Interviewer: The target is a CENP-V/GFA domain-containing protein, with this sequence: MLEMSHVGSCLCNQVKFSVTNEINTVYHCHCSLCRKQTGTGANAATLVNKDKFEWLSGLELVRTYKKETGFTSSFCSQCGSPVPNLVGTTDFMWIPLGLLDKDIVVLKKLNFCIVSKSNWVNTVDADESYDELPTLNELNILFD

The starting minibinder is: GVSFENMPDYFYEAYKENGGDIEKAKAQLKEEYFEFAKENGDDDEIRYAQFWFDAYIANAIKEALKREAEEQ

Structure prediction before any mutation:
């Protein structure tokens, strides 16, 4: 059976990664930490099991900022692009969708943390919207 | 206070203080972590303290139990 593989890269193309799973569920998270990580009104991303994720190149350029409360942000030290990072010590790898080299087939769209949305941002027309961040159990179901 | 980096050590201490009761140690550590988040986090860090506690606690328990087994 053919496995789908999605390749992503940072702005300078030195950090590269692959996801060996279909990416069909996406979210936009409006929390303040996600907005500051990306410099945009929402974090457009998906979550995949870390066992389906592989760094292809440039890992030596990846730097990680960790807030003492647990939020983490990995980025390419050469070009500044946010790059994938593990969510805490869970099995979820955070994948910024803007780094993917090819378009994906989206079957389900989600909004997270609408209570923190900036007034200059329009939300995506989504299948489900959450006022706050889903729990880890809910994320396991949503990104199963 | 209890941050994500020191959570395994703090869990191990609470675990021993509670006679090896994982759920009591977890409840004690959760209260300490939430207080840390209230003192040091912004509004969304405080709002999502439960999420981040859950994101780190399973590994903290695993590391503490590994440490106990090695000390036996």
């Amino acid at each position: 059976m053919l496995e789908m593989s999605h390749v992503g890269s940072c702005l300078c193309n030195q950090v590269k990664f692959s996801v060996t799973n279909e990416i069909n569920t996406v979210y936009h998270c409006h929390c303040s930490l996600c907005r500051k990580q990306t410099g945009t009104g929402a974090n457009a991303a998906t979550l995949v099991n870390k066992d389906k994720f592989e760094w292809l190149s440039g890992l030596e350029l990846v730097r990680t900022y960790k807030k003492e409360t647990g939020f983490t942000s990995s980025f390419c030290s050469q070009c500044g692009s946010p790059v994938p990072n593990l969510v805490g010590t869970t099995d979820f790898m955070w994948i910024p969708l803007g780094l993917l080299d090819k378009d994906i087939v989206v079957l389900k769209k989600l909004n997270f943390c609408i209570v923190s949305k900036s007034n200059w941002v329009n939300t995506v027309d989504a299948d489900e919207s959450y006022d706050e961040l889903p729990t880890l159990n809910e994320l396991n179901i949503l990104f199963d | 206070g209890v941050s994500f980096e020191n959570m395994p050590d703090y869990f191990y201490e609470a675990y021993k203080e509670n006679g090896g009761d994982i759920e009591k140690a977890k409840a004690q550590l959760k209260e300490e972590y939430f207080e840390f988040a209230k003192e040091n986090g912004d509004d969304d860090e405080i709002r999502y303290a439960q999420f981040w506690f859950d994101a780190y606690i399973a590994n903290a328990i695993k590391e503490a139990l590994k440490r106990e087994a090695e000390e036996q």

All structures and binding effects here are computed estimates, untested by experiment.

With E to K at binder position 39, does the binder become less sticky?

Designer: Yes, it is predicted to be less sticky, so the starting design stays as the parent. Neither residue has a lasting target contact, but the binder shifts. Its F4 loses a backbone hydrogen bond with target E68, while its E5 gains a salt bridge with target K66. Why the charge reversal moves it is unclear.

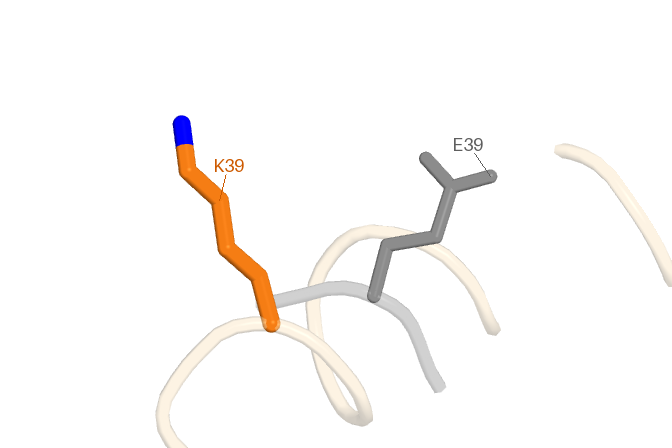
E to K at position 39, with the old side chain gray and the new orange; target residues, blue in close-ups, are too distant to appear. In every panel, a dashed line is a polar contact in that particular model; the text counts only contacts that most of the models share.

Interviewer: Which way does E to K at position 31 shift affinity?

Designer: Neither way, by prediction, and the parent stays. Both side chains sit on the second helix without engaging the target.

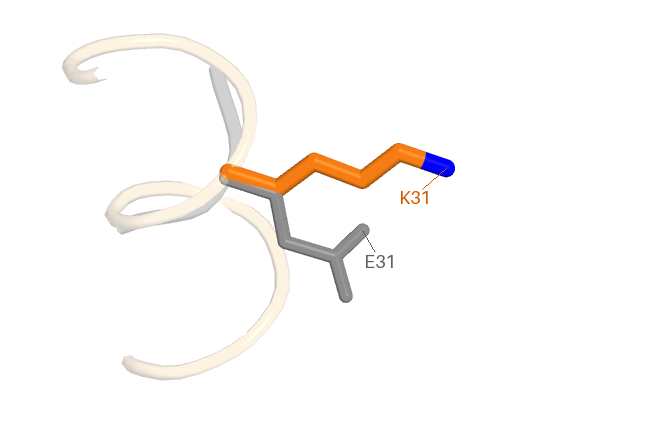
E to K at position 31, with no target residue near enough to draw.

Interviewer: How would you categorise S to T at position 3?

Designer: As affinity-neutral in the model, so it isn't kept. Either loop residue rests against target E68, and the extra methyl group finds no new partner.

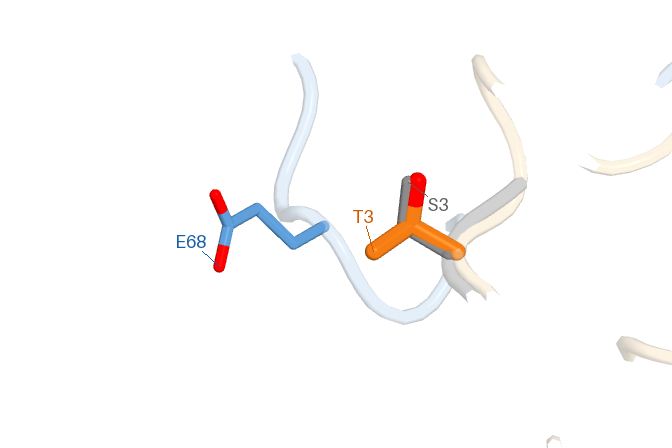
S to T at position 3, beside target E68.

Interviewer: Is Y to Q at position 48 better, worse or a tie?

Designer: Better, as computed, and this mutant becomes the parent. On the third helix, the tyrosine lies against target C113, E132 and L133, whereas glutamine keeps only L133. Binder R47 also loses its salt bridge to target E132, while binder Y33 settles against target T69. The contacts don't readily explain the gain, though a smaller side chain may let the helix sit more comfortably.

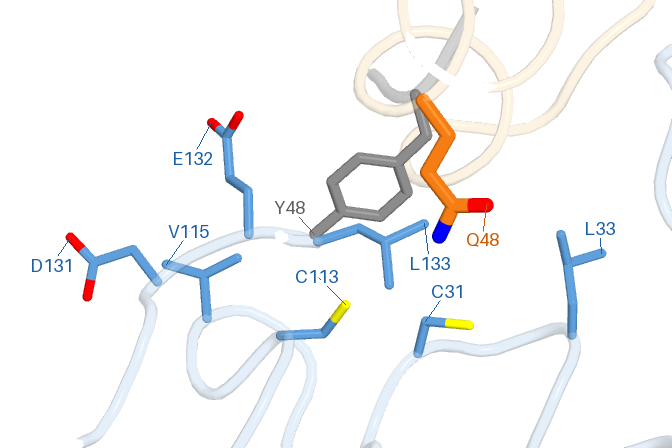
Y to Q at position 48, with target residues including C113, E132 and L133.

Interviewer: Does F to I at position 51 loosen the binder's hold?

Designer: Yes, predicted binding is far weaker, so F51 stays. Its ring reaches from the third helix into a largely hydrophobic patch of target V87, L133, T135, L136 and L139. With isoleucine, no reliable bound arrangement emerges. A shorter, branched side chain probably cannot span that patch.

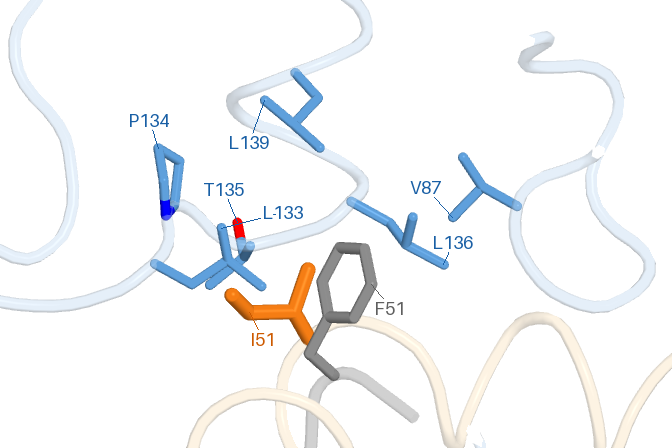
F to I at position 51, overlaid on the parent's pose near target V87, L133, L136 and L139.

Interviewer: Where does affinity go with Y to K at position 56?

Designer: It is expected to stay about level, and the parent is unchanged. The third-helix tyrosine hydrogen-bonds to the backbone of target G70 and contacts G88 and T89, while lysine only grazes T89. Binder F4 picks up contacts with target T69 and G88, which may compensate.

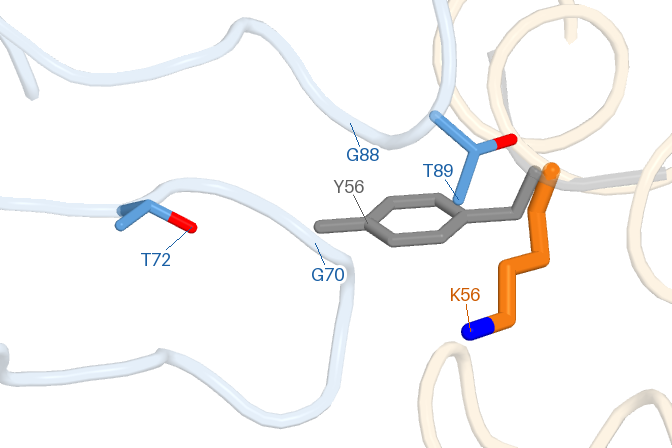
Y to K at position 56, with target G70, T72, G88 and T89.

Interviewer: Is A to L at position 55 affinity-enhancing, reducing or neutral?

Designer: Strongly reducing, in the prediction, so alanine stays. Here the third helix comes close enough for a backbone-to-backbone hydrogen bond with target T89. Leucine loses that bond, though it keeps another to T89, and contacts target V87, T90 and L136. Meanwhile binder F51 loses V87 and L136, and binder W52 loses V87. The added bulk seems to displace the aromatic rings.

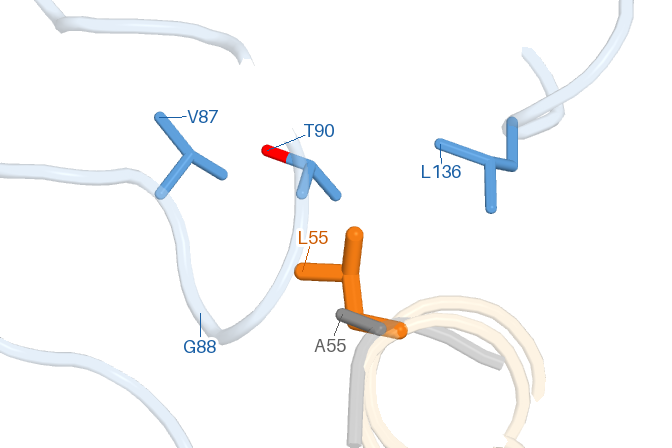
A to L at position 55, with target V87, G88, T90 and L136.

Interviewer: How would you tag F to E at position 4?

Designer: As a predicted tie, so it isn't carried forward. The first-helix phenylalanine touches target K66, K67 and G70, and its backbone bonds to that of E68. Glutamate lies against target T89 instead, but binder V2 takes over the backbone bond and binder E5 pairs with target K66. The ring appears dispensable.

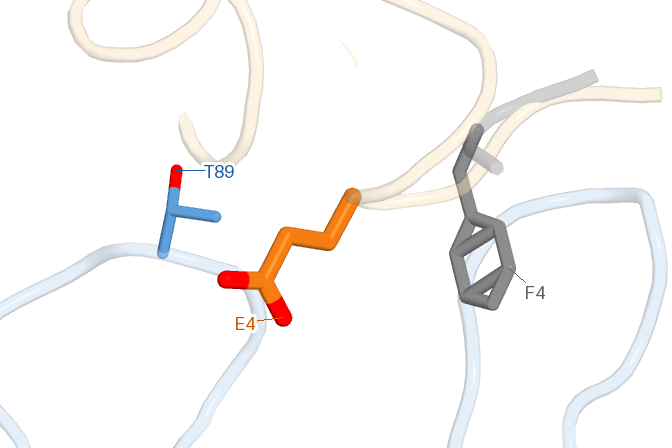
F to E at position 4, with the old binder overlaid on the new pose beside target T89.

Interviewer: Is the binder less sticky with Y to F at position 33?

Designer: No, it is modelled as about equally sticky, and the parent stands. Without its hydroxyl, this second-helix residue loses a hydrogen bond to the backbone of target T69 and merely brushes that residue. The bond apparently adds little.

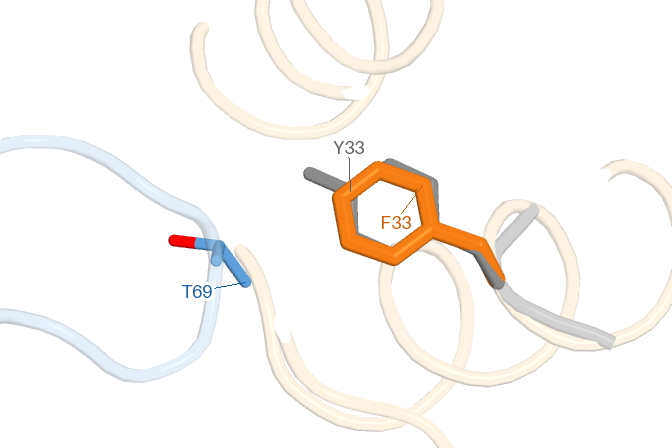
Y to F at position 33, beside target T69.

Interviewer: Does E to D at position 5 move affinity up or down?

Designer: Neither is expected, so E5 stays. On the first helix, glutamate scarcely meets target K66. Aspartate forms a salt bridge with it but also sits near the negative target E68, so attraction and repulsion may cancel.

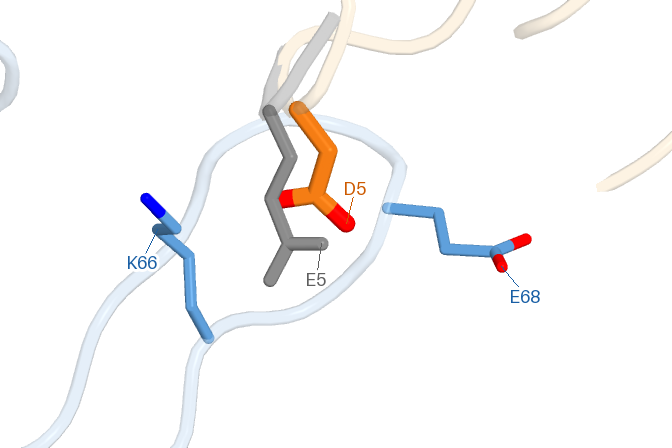
E to D at position 5, with target K66 and E68.

Interviewer: Which category fits F to N at position 51?

Designer: Sharply affinity-reducing, by prediction, and it is dropped. The mutant cannot be placed on the target with confidence. A small polar amide is presumably a poor substitute for a ring among the target's valine and leucines.

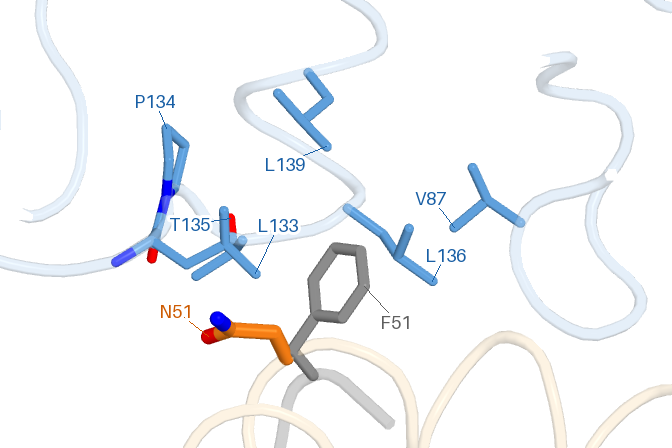
F to N at position 51, overlaid on the parent's pose near target V87, L133, L136 and L139.

Interviewer: Better, worse or a tie for F to A at position 51?

Designer: Far worse in the model, so the parent holds. No dependable complex emerges, and a lone methyl group would probably leave most of the hydrophobic patch uncovered.

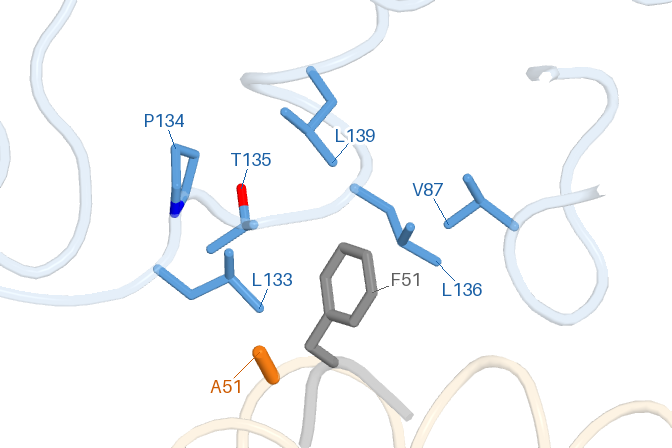
F to A at position 51, with target V87, L133, L136 and L139.

Interviewer: Does F to L at position 51 cost any stickiness?

Designer: Yes, a great deal is predicted to go, and F51 remains. Again the binder's placement is uncertain. Leucine is sizeable and hydrophobic, which suggests that the patch also needs the ring's reach or flat shape.

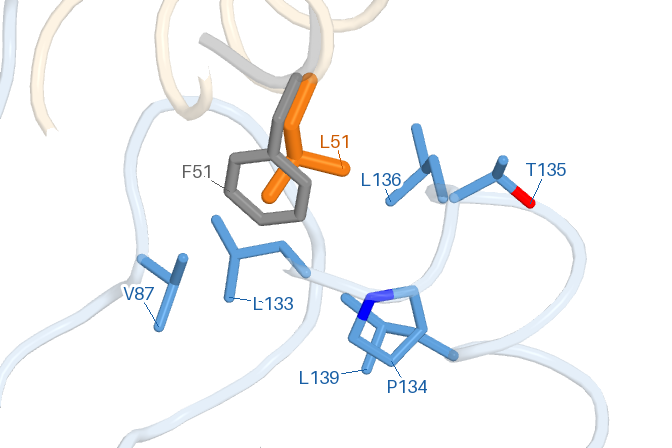
F to L at position 51, with target V87, L133, L136 and L139.

Interviewer: In which direction does D to E at position 42 take affinity?

Designer: Computed affinity hardly moves, so D42 stays. This loop residue trades a hydrogen bond with target S32 for salt bridges with target K36 and K67, while binder R47 loses contact with target V115. The gains and losses may balance.

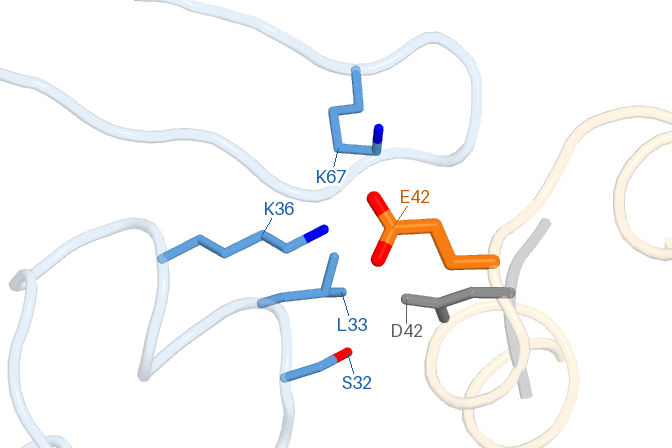
D to E at position 42, with target S32, L33, K36 and K67.

Interviewer: How do you classify E to K at position 45?

Designer: As greatly reducing predicted affinity, so it is discarded. The third-helix glutamate forms a salt bridge with target K67, hydrogen-bonds to T69 and leans on L33. With lysine, the model finds no convincing way to dock the binder, plausibly because a positive charge would now face K67.

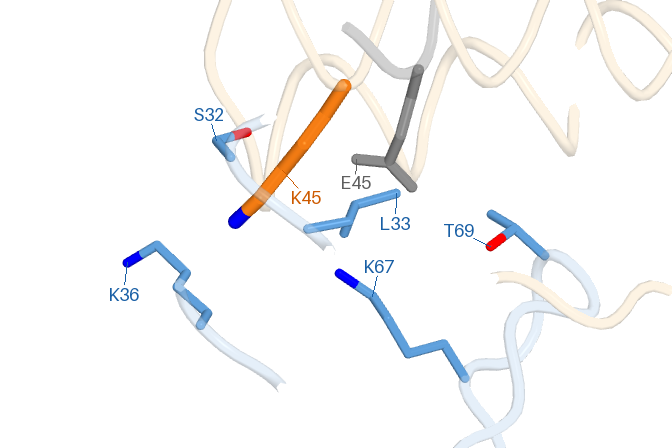
E to K at position 45, with target residues including L33, K67 and T69.

Interviewer: What tag goes on F to A at position 4?

Designer: Better, by prediction, and this mutant becomes the parent. Alanine keeps the backbone hydrogen bond with target E68 while giving up the contacts with K66, K67 and G70. Binder Y33 also eases off target T69. No new contact explains the gain, but a small side chain may make the backbone pairing easier.

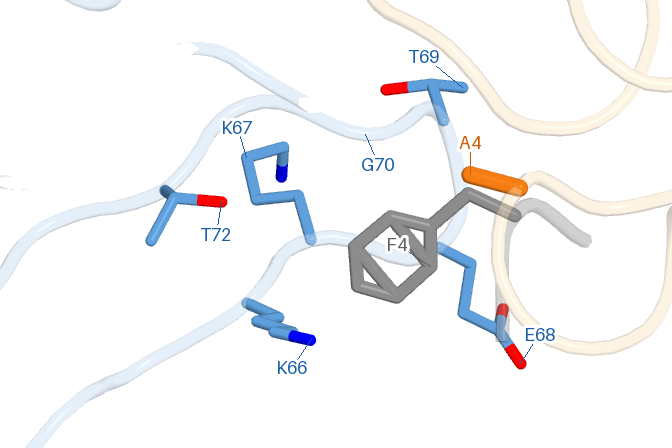
F to A at position 4, with target residues including K66, K67, E68 and G70.

Interviewer: Which design is best overall?

Designer: The one combining Y to Q at position 48 with F to A at position 4. It is predicted to be far better than the start, with a confidently modelled interface. Its sequence is: GVSAENMPDYFYEAYKENGGDIEKAKAQLKEEYFEFAKENGDDDEIRQAQFWFDAYIANAIKEALKREAEEQ

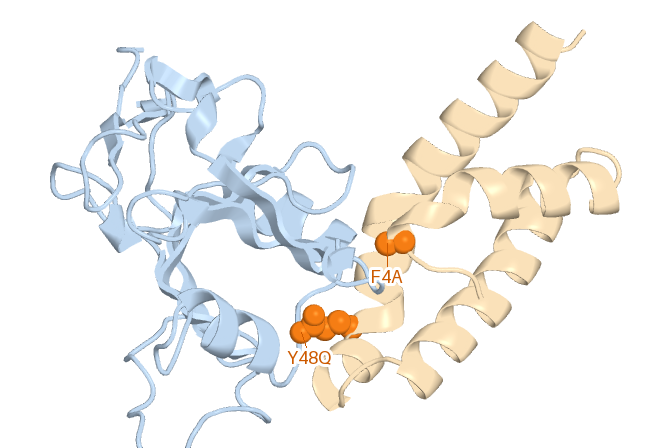
The final complex, with the target pale blue, the binder pale orange and the replaced side chains A4 and Q48 as orange spheres.

Interviewer: What does this target want from a binder?

Designer: The predictions favor an interface carried by the third helix, with phenylalanine at 51 covering the hydrophobic patch around target V87, L133 and L136. They favor an acidic side chain at 45 facing target K67, and a small one at 55 that leaves room for binder F51 and W52. Binder W52 and D44 also make close contacts, but no replacement tests them.

Glutamine at 48 and alanine at 4 are preferred to the original aromatics, so more contact need not mean stronger predicted binding. New salt bridges from positions 5 and 42 likewise bring no clear gain. The predictions argue against trading the ring at 51 for aliphatic or small polar side chains, adding bulk at 55, or putting lysine at 45 or, less severely, at 39.